# Shaping a minibinder against chorismate mutase

The target, a bacterial chorismate mutase: MPTRALRGAITCDADSKDEILSRTAQVLTELFARNHIGNDCITSIFFTATADLTAVAPAAGARAFGLTDVPLLCAQEMAVAGSLPRCIRVMLHFDCDLARSELNHVFLRDATALRPDLSEPGDEL

The starting binder, 65 residues long: SYKEEVEKRIERIEELLESGKYEEARKEAFELLIFVFRNKKLSKKLYKIVLKLHLEVLDKIFKSQ

Computed backbone of the complex, before any changes:
Amino acid sequence: MPTRALRGAITCDADSKDEILSRTAQVLTELFARNHIGNDCITSIFFTATADLTAVAPAAGARAFGLTDVPLLCAQEMAVAGSLPRCIRVMLHFDCDLARSELNHVFLRDATALRPDLSEPGDEL
Amino acid sequence: SYKEEVEKRIERIEELLESGKYEEARKEAFELLIFVFRNKKLSKKLYKIVLKLHLEVLDKIFKSQ
Repeated sequence: MPTRALRGAITCDADSKDEILSRTAQVLTELFARNHIGNDCITSIFFTATADLTAVAPAAGARAFGLTDVPLLCAQEMAVAGSLPRCIRVMLHFDCDLARSELNHVFLRDATALRPDLSEPGDEL
Repeated sequence: SYKEEVEKRIERIEELLESGKYEEARKEAFELLIFVFRNKKLSKKLYKIVLKLHLEVLDKIFKSQ
């Protein structure tokens, strides 16, 4: 069974613990639901946050999902001029038999701008 | 009906939350979320309701730590 990767991203309205945790939970929920991911198949989850998000690590938002034995890592996103602010990005690796073209990457709120070709109506809200 | 099934499962999840059975509530809410996603074309409203419920369950878990 091959390992596949999923990308997700979402923006926060503010640099606060509640906002970062809720937005992380939101994008992970959509990633899991849209790809039918069970906890048992997840290998790792990698998060980045832009430098303007400092209140809490996004990985703390993943622990409520019961992912106690899944490696989690957080890093600061590259500070590229003109890039999207207050953005949490996710890279998730998991085992599945799906082809890469069958995977549903999830970009929500202002992060739809990162991959408008992969966004669905209503994802920007 | 589809709506009646979803509403019954929402009631069960709410009962689990009231009983403090947060991990059971999370599992039930996630399974219901998969179900309503598969049927999103039947009702986007129910999908949004269950998504919100799942996020509320996660918030309860966060606050119980």

The binder's second and third helices lie across a target helix bearing A25, Q26, T29, E30, F32, A33 and R34. The site extends to the target's loop residue H36 and to a neighboring patch around its A64 and F65. All structures and effects on binding described here come from computation, not experiment.

Each candidate makes one or more replacements in the binder and is compared with the parent, the best design so far.

## Side chains around the rim

R26->P replaces a helix 2 arginine that rests on the target's F65. It is predicted to be very unfavorable for binding. The candidate has no reliable pose, and since proline lacks the backbone NH that a helix needs, distortion may compound the lost contact.

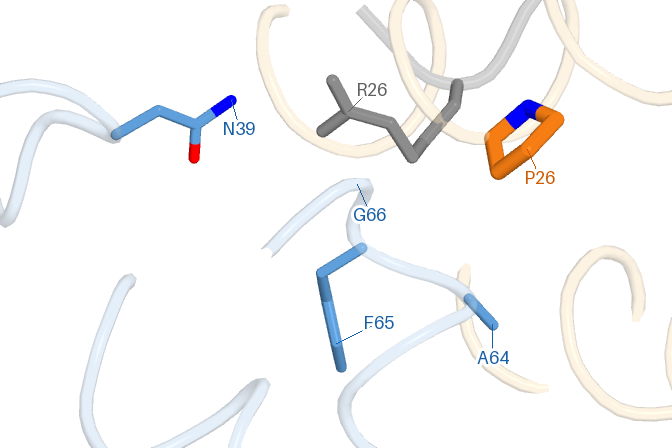
R26->P near target N39, A64, F65 and G66, with the old side chain in gray, the new one in orange and the target's residues in blue. Only one of the repeated predictions is pictured each time, with dashes for its possible hydrogen bonds; a bond that most other predictions lack is treated as absent in the text.

F37->I changes the helix 2 ring that lies against target R34. The variant loses to the parent on predicted affinity, and its placement is uncertain. A flat ring may suit the arginine better than a short, branched side chain does.

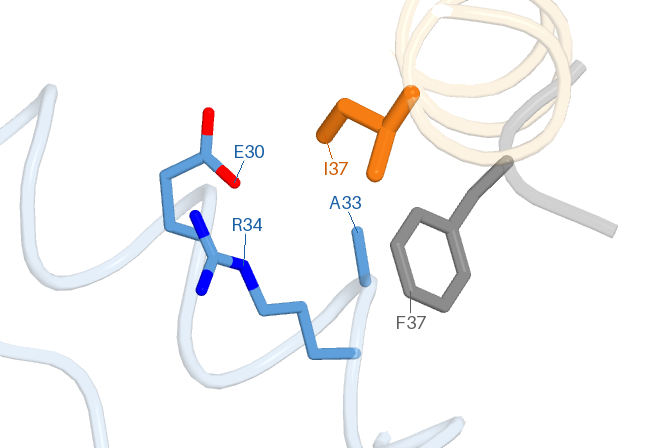
F37->I beside target E30, A33 and R34.

I61->V shortens a helix 3 residue touching target A64. The candidate is modelled as a severely compromised binder, with no dependable pose. Alanine protrudes so little that its partner probably needs the extra reach of isoleucine.

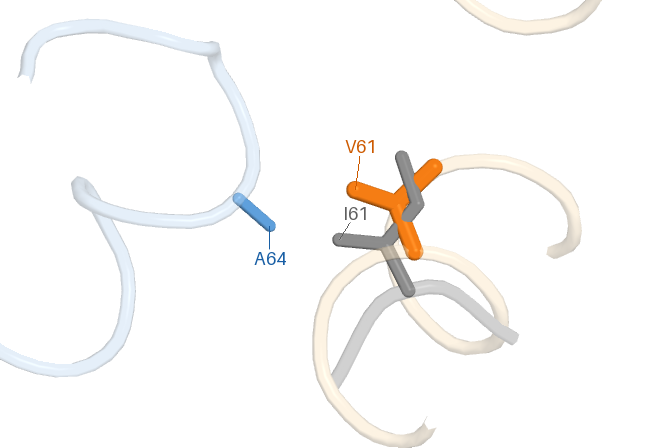
I61->V overlaid on the parent's pose, with target A64.

R26->I puts a branched hydrocarbon in place of the arginine on target F65. Predicted affinity falls sharply, and the docking is unresolved. Hydrophobicity alone seems a poor substitute for arginine's length and polar tip.

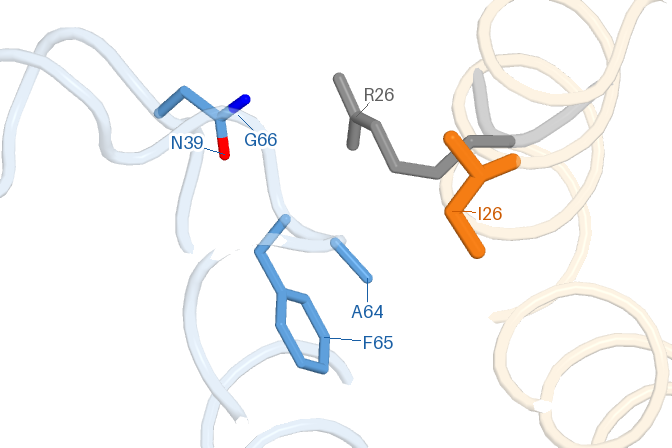
R26->I near target N39, A64, F65 and G66.

Y47->F removes the helix 3 hydroxyl that hydrogen-bonds to target E30. It is computed to be strongly unfavorable, and no clear pose emerges. In this parent, a wholly nonpolar ring may be a poor neighbor for the carboxylate.

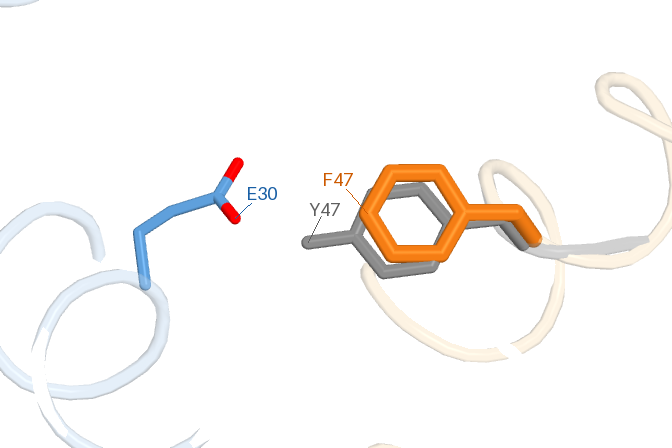
Y47->F overlaid on the parent's pose, with target E30.

## The middle of helix 3

L55->E introduces a charge where leucine packs against target A25 and Q26. The variant loses heavily on predicted affinity and cannot be placed with confidence. Burying a carboxylate in this contact would probably cost hydration with little in return.

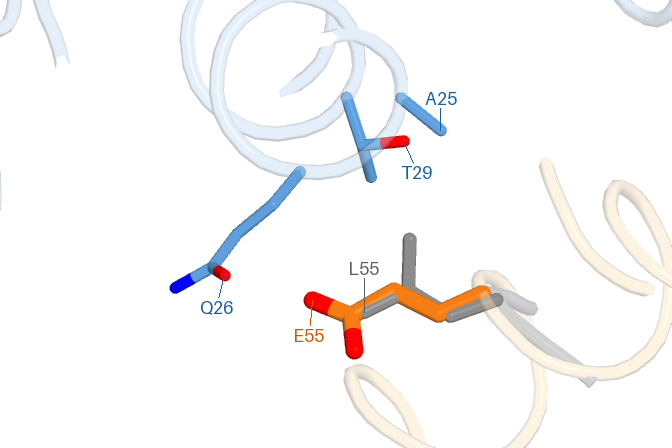
L55->E overlaid on the parent's pose, with target A25, Q26 and T29.

L51->F enlarges the residue lying on target T29 and E30. The candidate is expected to be a weaker binder, and its pose is uncertain. A rigid ring may fit this helical surface less easily than leucine.

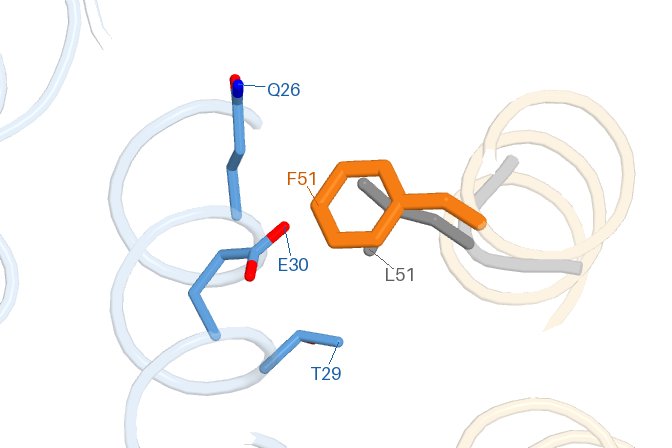
L51->F beside target Q26, T29 and E30.

L55->P returns to the leucine on target A25 and Q26. Predicted affinity goes down, again without a trustworthy pose. Proline offers less packing surface and may kink helix 3.

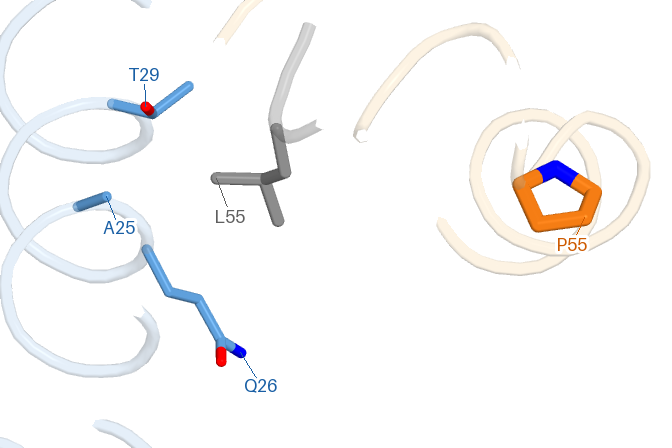
L55->P overlaid on the parent's pose, with target A25, Q26 and T29.

## Across both helices

F37->Y + K40->R + L58->V + F62->K alters two regions. Binder F37 touches target R34, and K40 sits near that same positive charge, while L58 covers target A64 and F65, and F62 meets target G61 and A64. The set is predicted to be highly unfavorable and yields no reliable pose. Thinner nonpolar packing around target A64 is plausible as a cause, but no single replacement can be blamed.

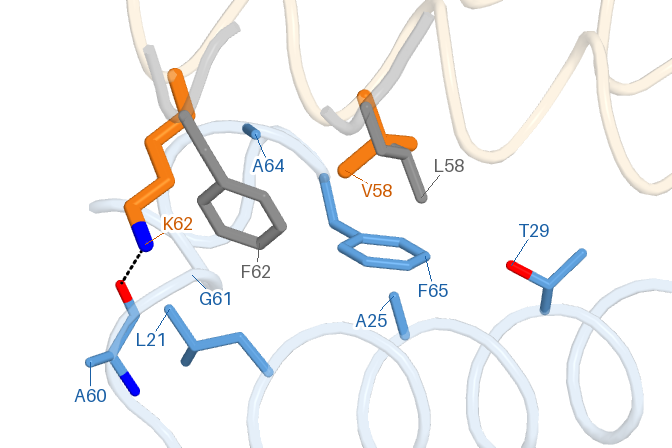
F62->K and L58->V among target L21, A25, T29, A60, G61, A64 and F65.

F37->Y + R38->N + L55->D + F62->E changes the contacts with target R34, H36, A25/Q26 and G61/A64, respectively, including a hydrogen bond from R38. The variant falls far behind the parent on predicted affinity, its docking unresolved. Two acids at nonpolar packing positions are likely liabilities, echoing L55->E, though the effects cannot be separated.

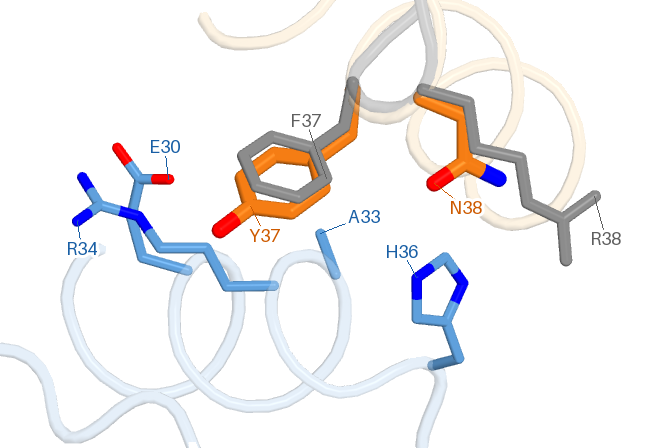
F37->Y and R38->N overlaid on the parent's pose, with target E30, A33, R34 and H36.

R26->A trims the arginine on target F65 to a methyl group. The candidate is modelled as a poorer binder. Alanine makes no lasting target contact, and binder L58 also loses its contact with target A64. Because alanine suits helices, this suggests that the arginine side chain itself matters.

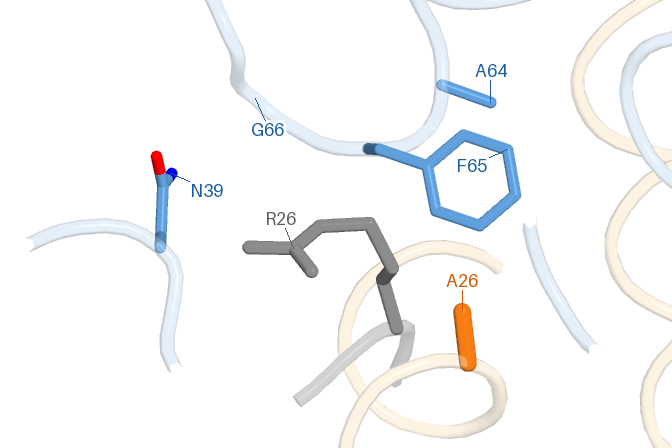
R26->A near target N39, A64, F65 and G66.

R26->I + F30->W + Y47->R + L51->Y replaces the residues contacting target F65, F32/A33, E30 and T29/E30, respectively. Predicted affinity drops steeply, and no pose is convincing. R26->I is already damaging alone, so little can be inferred about the other three.

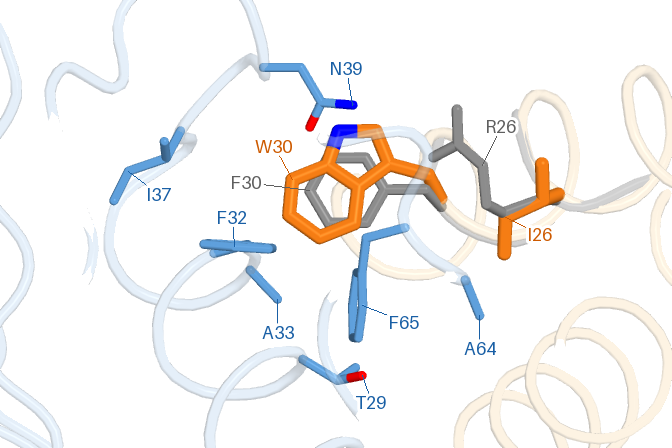
F30->W and R26->I overlaid on the parent's pose, with target T29, F32, A33, I37, N39, A64 and F65.

L58->Y places a phenol where leucine covers target A64 and F65. It is predicted to be very unfavorable, leaving the complex poorly defined. The ring may crowd the patch or bury its hydroxyl without a partner.

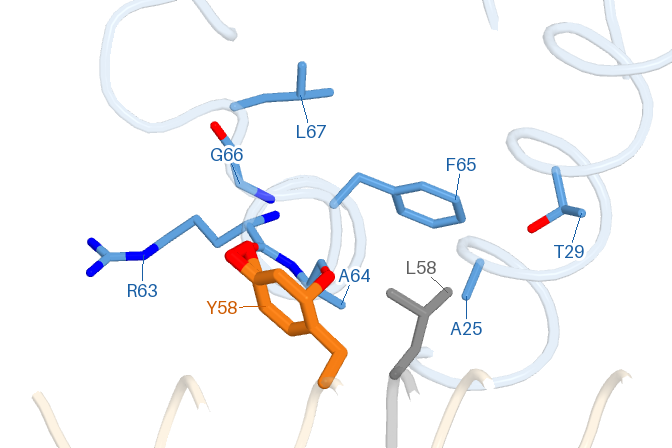
L58->Y among target A25, T29, R63, A64, F65, G66 and L67.

## Around the target's A33 and R34

L33->F enlarges the helix 2 leucine resting on target A33. The variant loses by a wide margin on predicted affinity and has no dependable pose. Extra bulk here could hold the two helical surfaces apart.

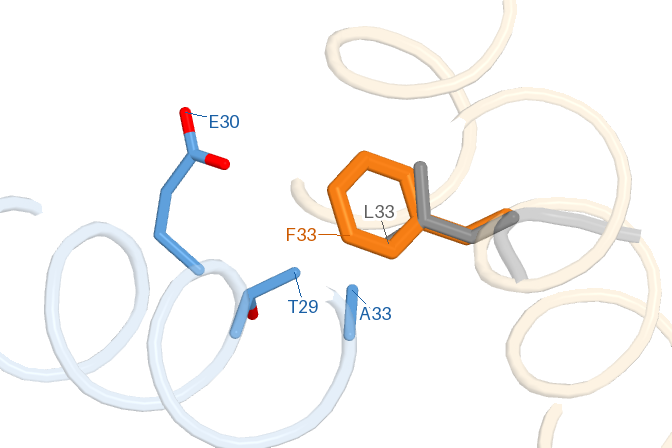
L33->F overlaid on the parent's pose, with target T29, E30 and A33.

F37->Y, now on its own, adds a hydroxyl to the ring against target R34. The candidate is modelled as a greatly improved binder and becomes the parent. Tyrosine keeps the R34 contact and also packs against and hydrogen-bonds to target E120, which plausibly explains the gain. Its presence in two poor combinations shows how companion replacements can hide a useful one.

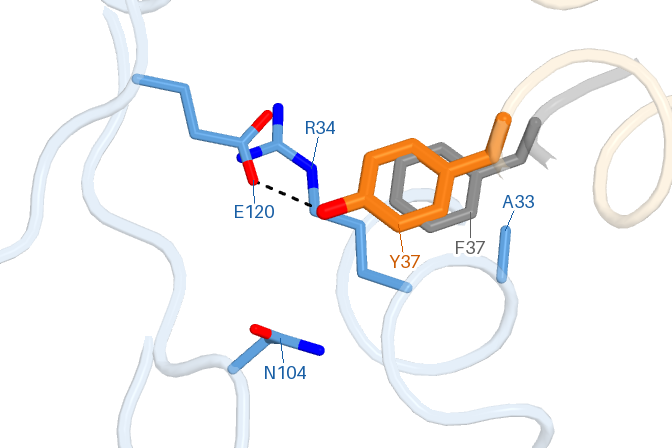
F37->Y with target A33, R34, N104 and E120.

## The flanks and center of the interface

E23->L + R38->K + Y47->K + F62->I starts from the Y37 parent. Here E23 has no lasting target contact, R38 rests on target H36, Y47 packs against and hydrogen-bonds to target E30, and F62 touches target G61, R63 and A64. Predicted affinity rises, and all four are carried forward.

Binder I62 now meets target L21 and A64, and K38 stays on H36, while neither L23 nor K47 holds a steady contact. Elsewhere, R26 gains a hydrogen bond to the backbone of target A64. Y37 gives up target E120 but adds packing on target A33 and a backbone hydrogen bond to H36, and F30 loses its A33 contact. The gain cannot be assigned to one replacement, but the bonds to E120 and from Y47 appear dispensable in this setting.

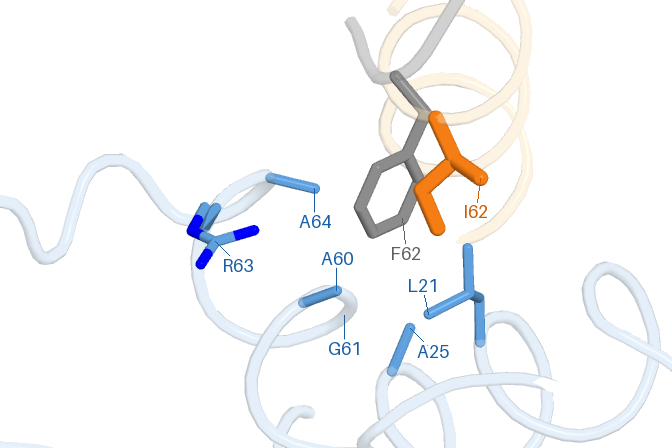
F62->I among target L21, A25, A60, G61, R63 and A64.

K63->Y changes a helix 3 lysine with no persistent target contact. It is predicted to be strongly unfavorable. The tyrosine does form a hydrogen bond to target D18, so the contacts do not explain the loss.

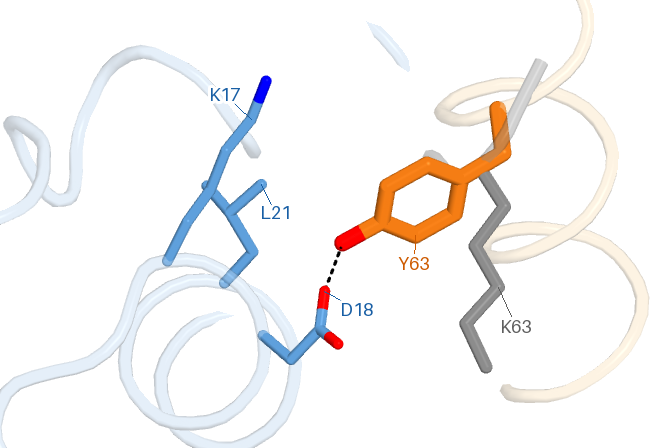
K63->Y near target K17, D18 and L21.

L33->I exchanges the leucine on target A33 for its isomer. The variant loses badly on predicted affinity. Isoleucine still touches A33, but Y37 loses its backbone hydrogen bond to target H36 and L55 loses contact with target T29. Together with L33->F, this suggests that leucine's shape helps seat both helices.

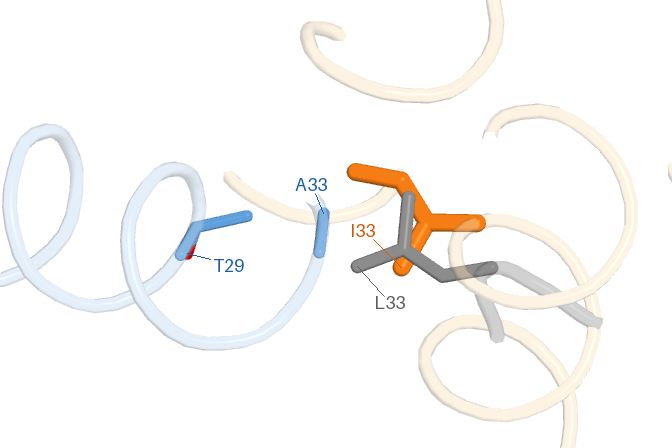
L33->I beside target T29 and A33.

H54->F replaces a helix 3 histidine that, in this parent, simply packs on target T29. The candidate is expected to be an improved binder and is kept. Phenylalanine retains T29 and also reaches target F65, probably joining the two parts of the site with continuous nonpolar packing.

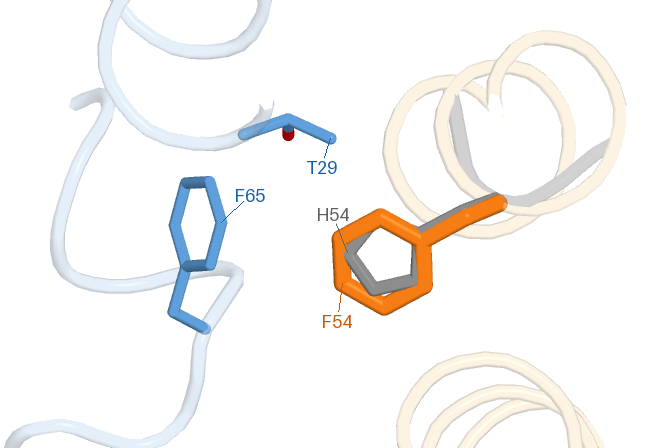
H54->F with target T29 and F65.

## What the target asks of a binder

The best design carries E23->L + F37->Y + R38->K + Y47->K + H54->F + F62->I. It has a confidently modelled interface and is predicted to bind far better than the starting design.

Its sequence: SYKEEVEKRIERIEELLESGKYLEARKEAFELLIFVYKNKKLSKKLKKIVLKLFLEVLDKIIKSQ

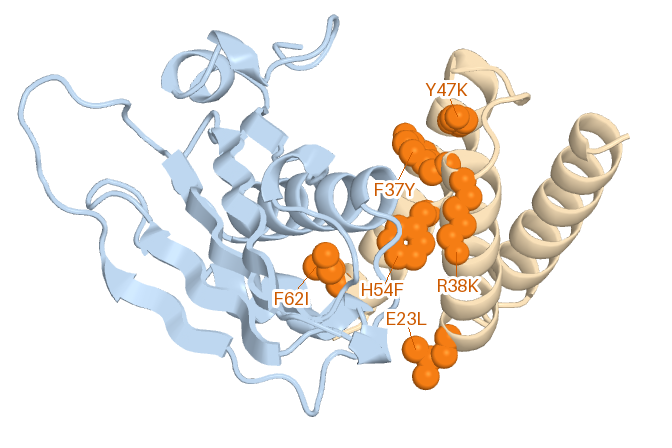
The final complex, with the target in pale blue, the binder in pale orange and side chains that differ from the start as orange spheres.

The predictions favor a closely fitted nonpolar face on helix 3. Binder L51 and L55 cover the target helix around T29, F54 bridges target T29 and F65, and L58, I61 and I62 gather around target A64, with I62 extending to L21. At the edge, binder K48 forms a salt bridge with target E30, although it also lies near the like charge of R34.

On helix 2, they favor arginine at 26 to reach target F65 and the A64 backbone, leucine at 33 against target A33, and tyrosine at 37 against target R34. Binder F30 rests on target F32, and I34 and K38 on target H36, though none of these three positions is varied alone.

The predictions disfavor proline in the contact helices, an acid at 55, larger rings at 33, 51 and 58, isoleucine at 33 or 37, valine at 61 and tyrosine at 63. Added aromatic surface or a new hydrogen bond appears to help only where it preserves the fit of the surrounding interface.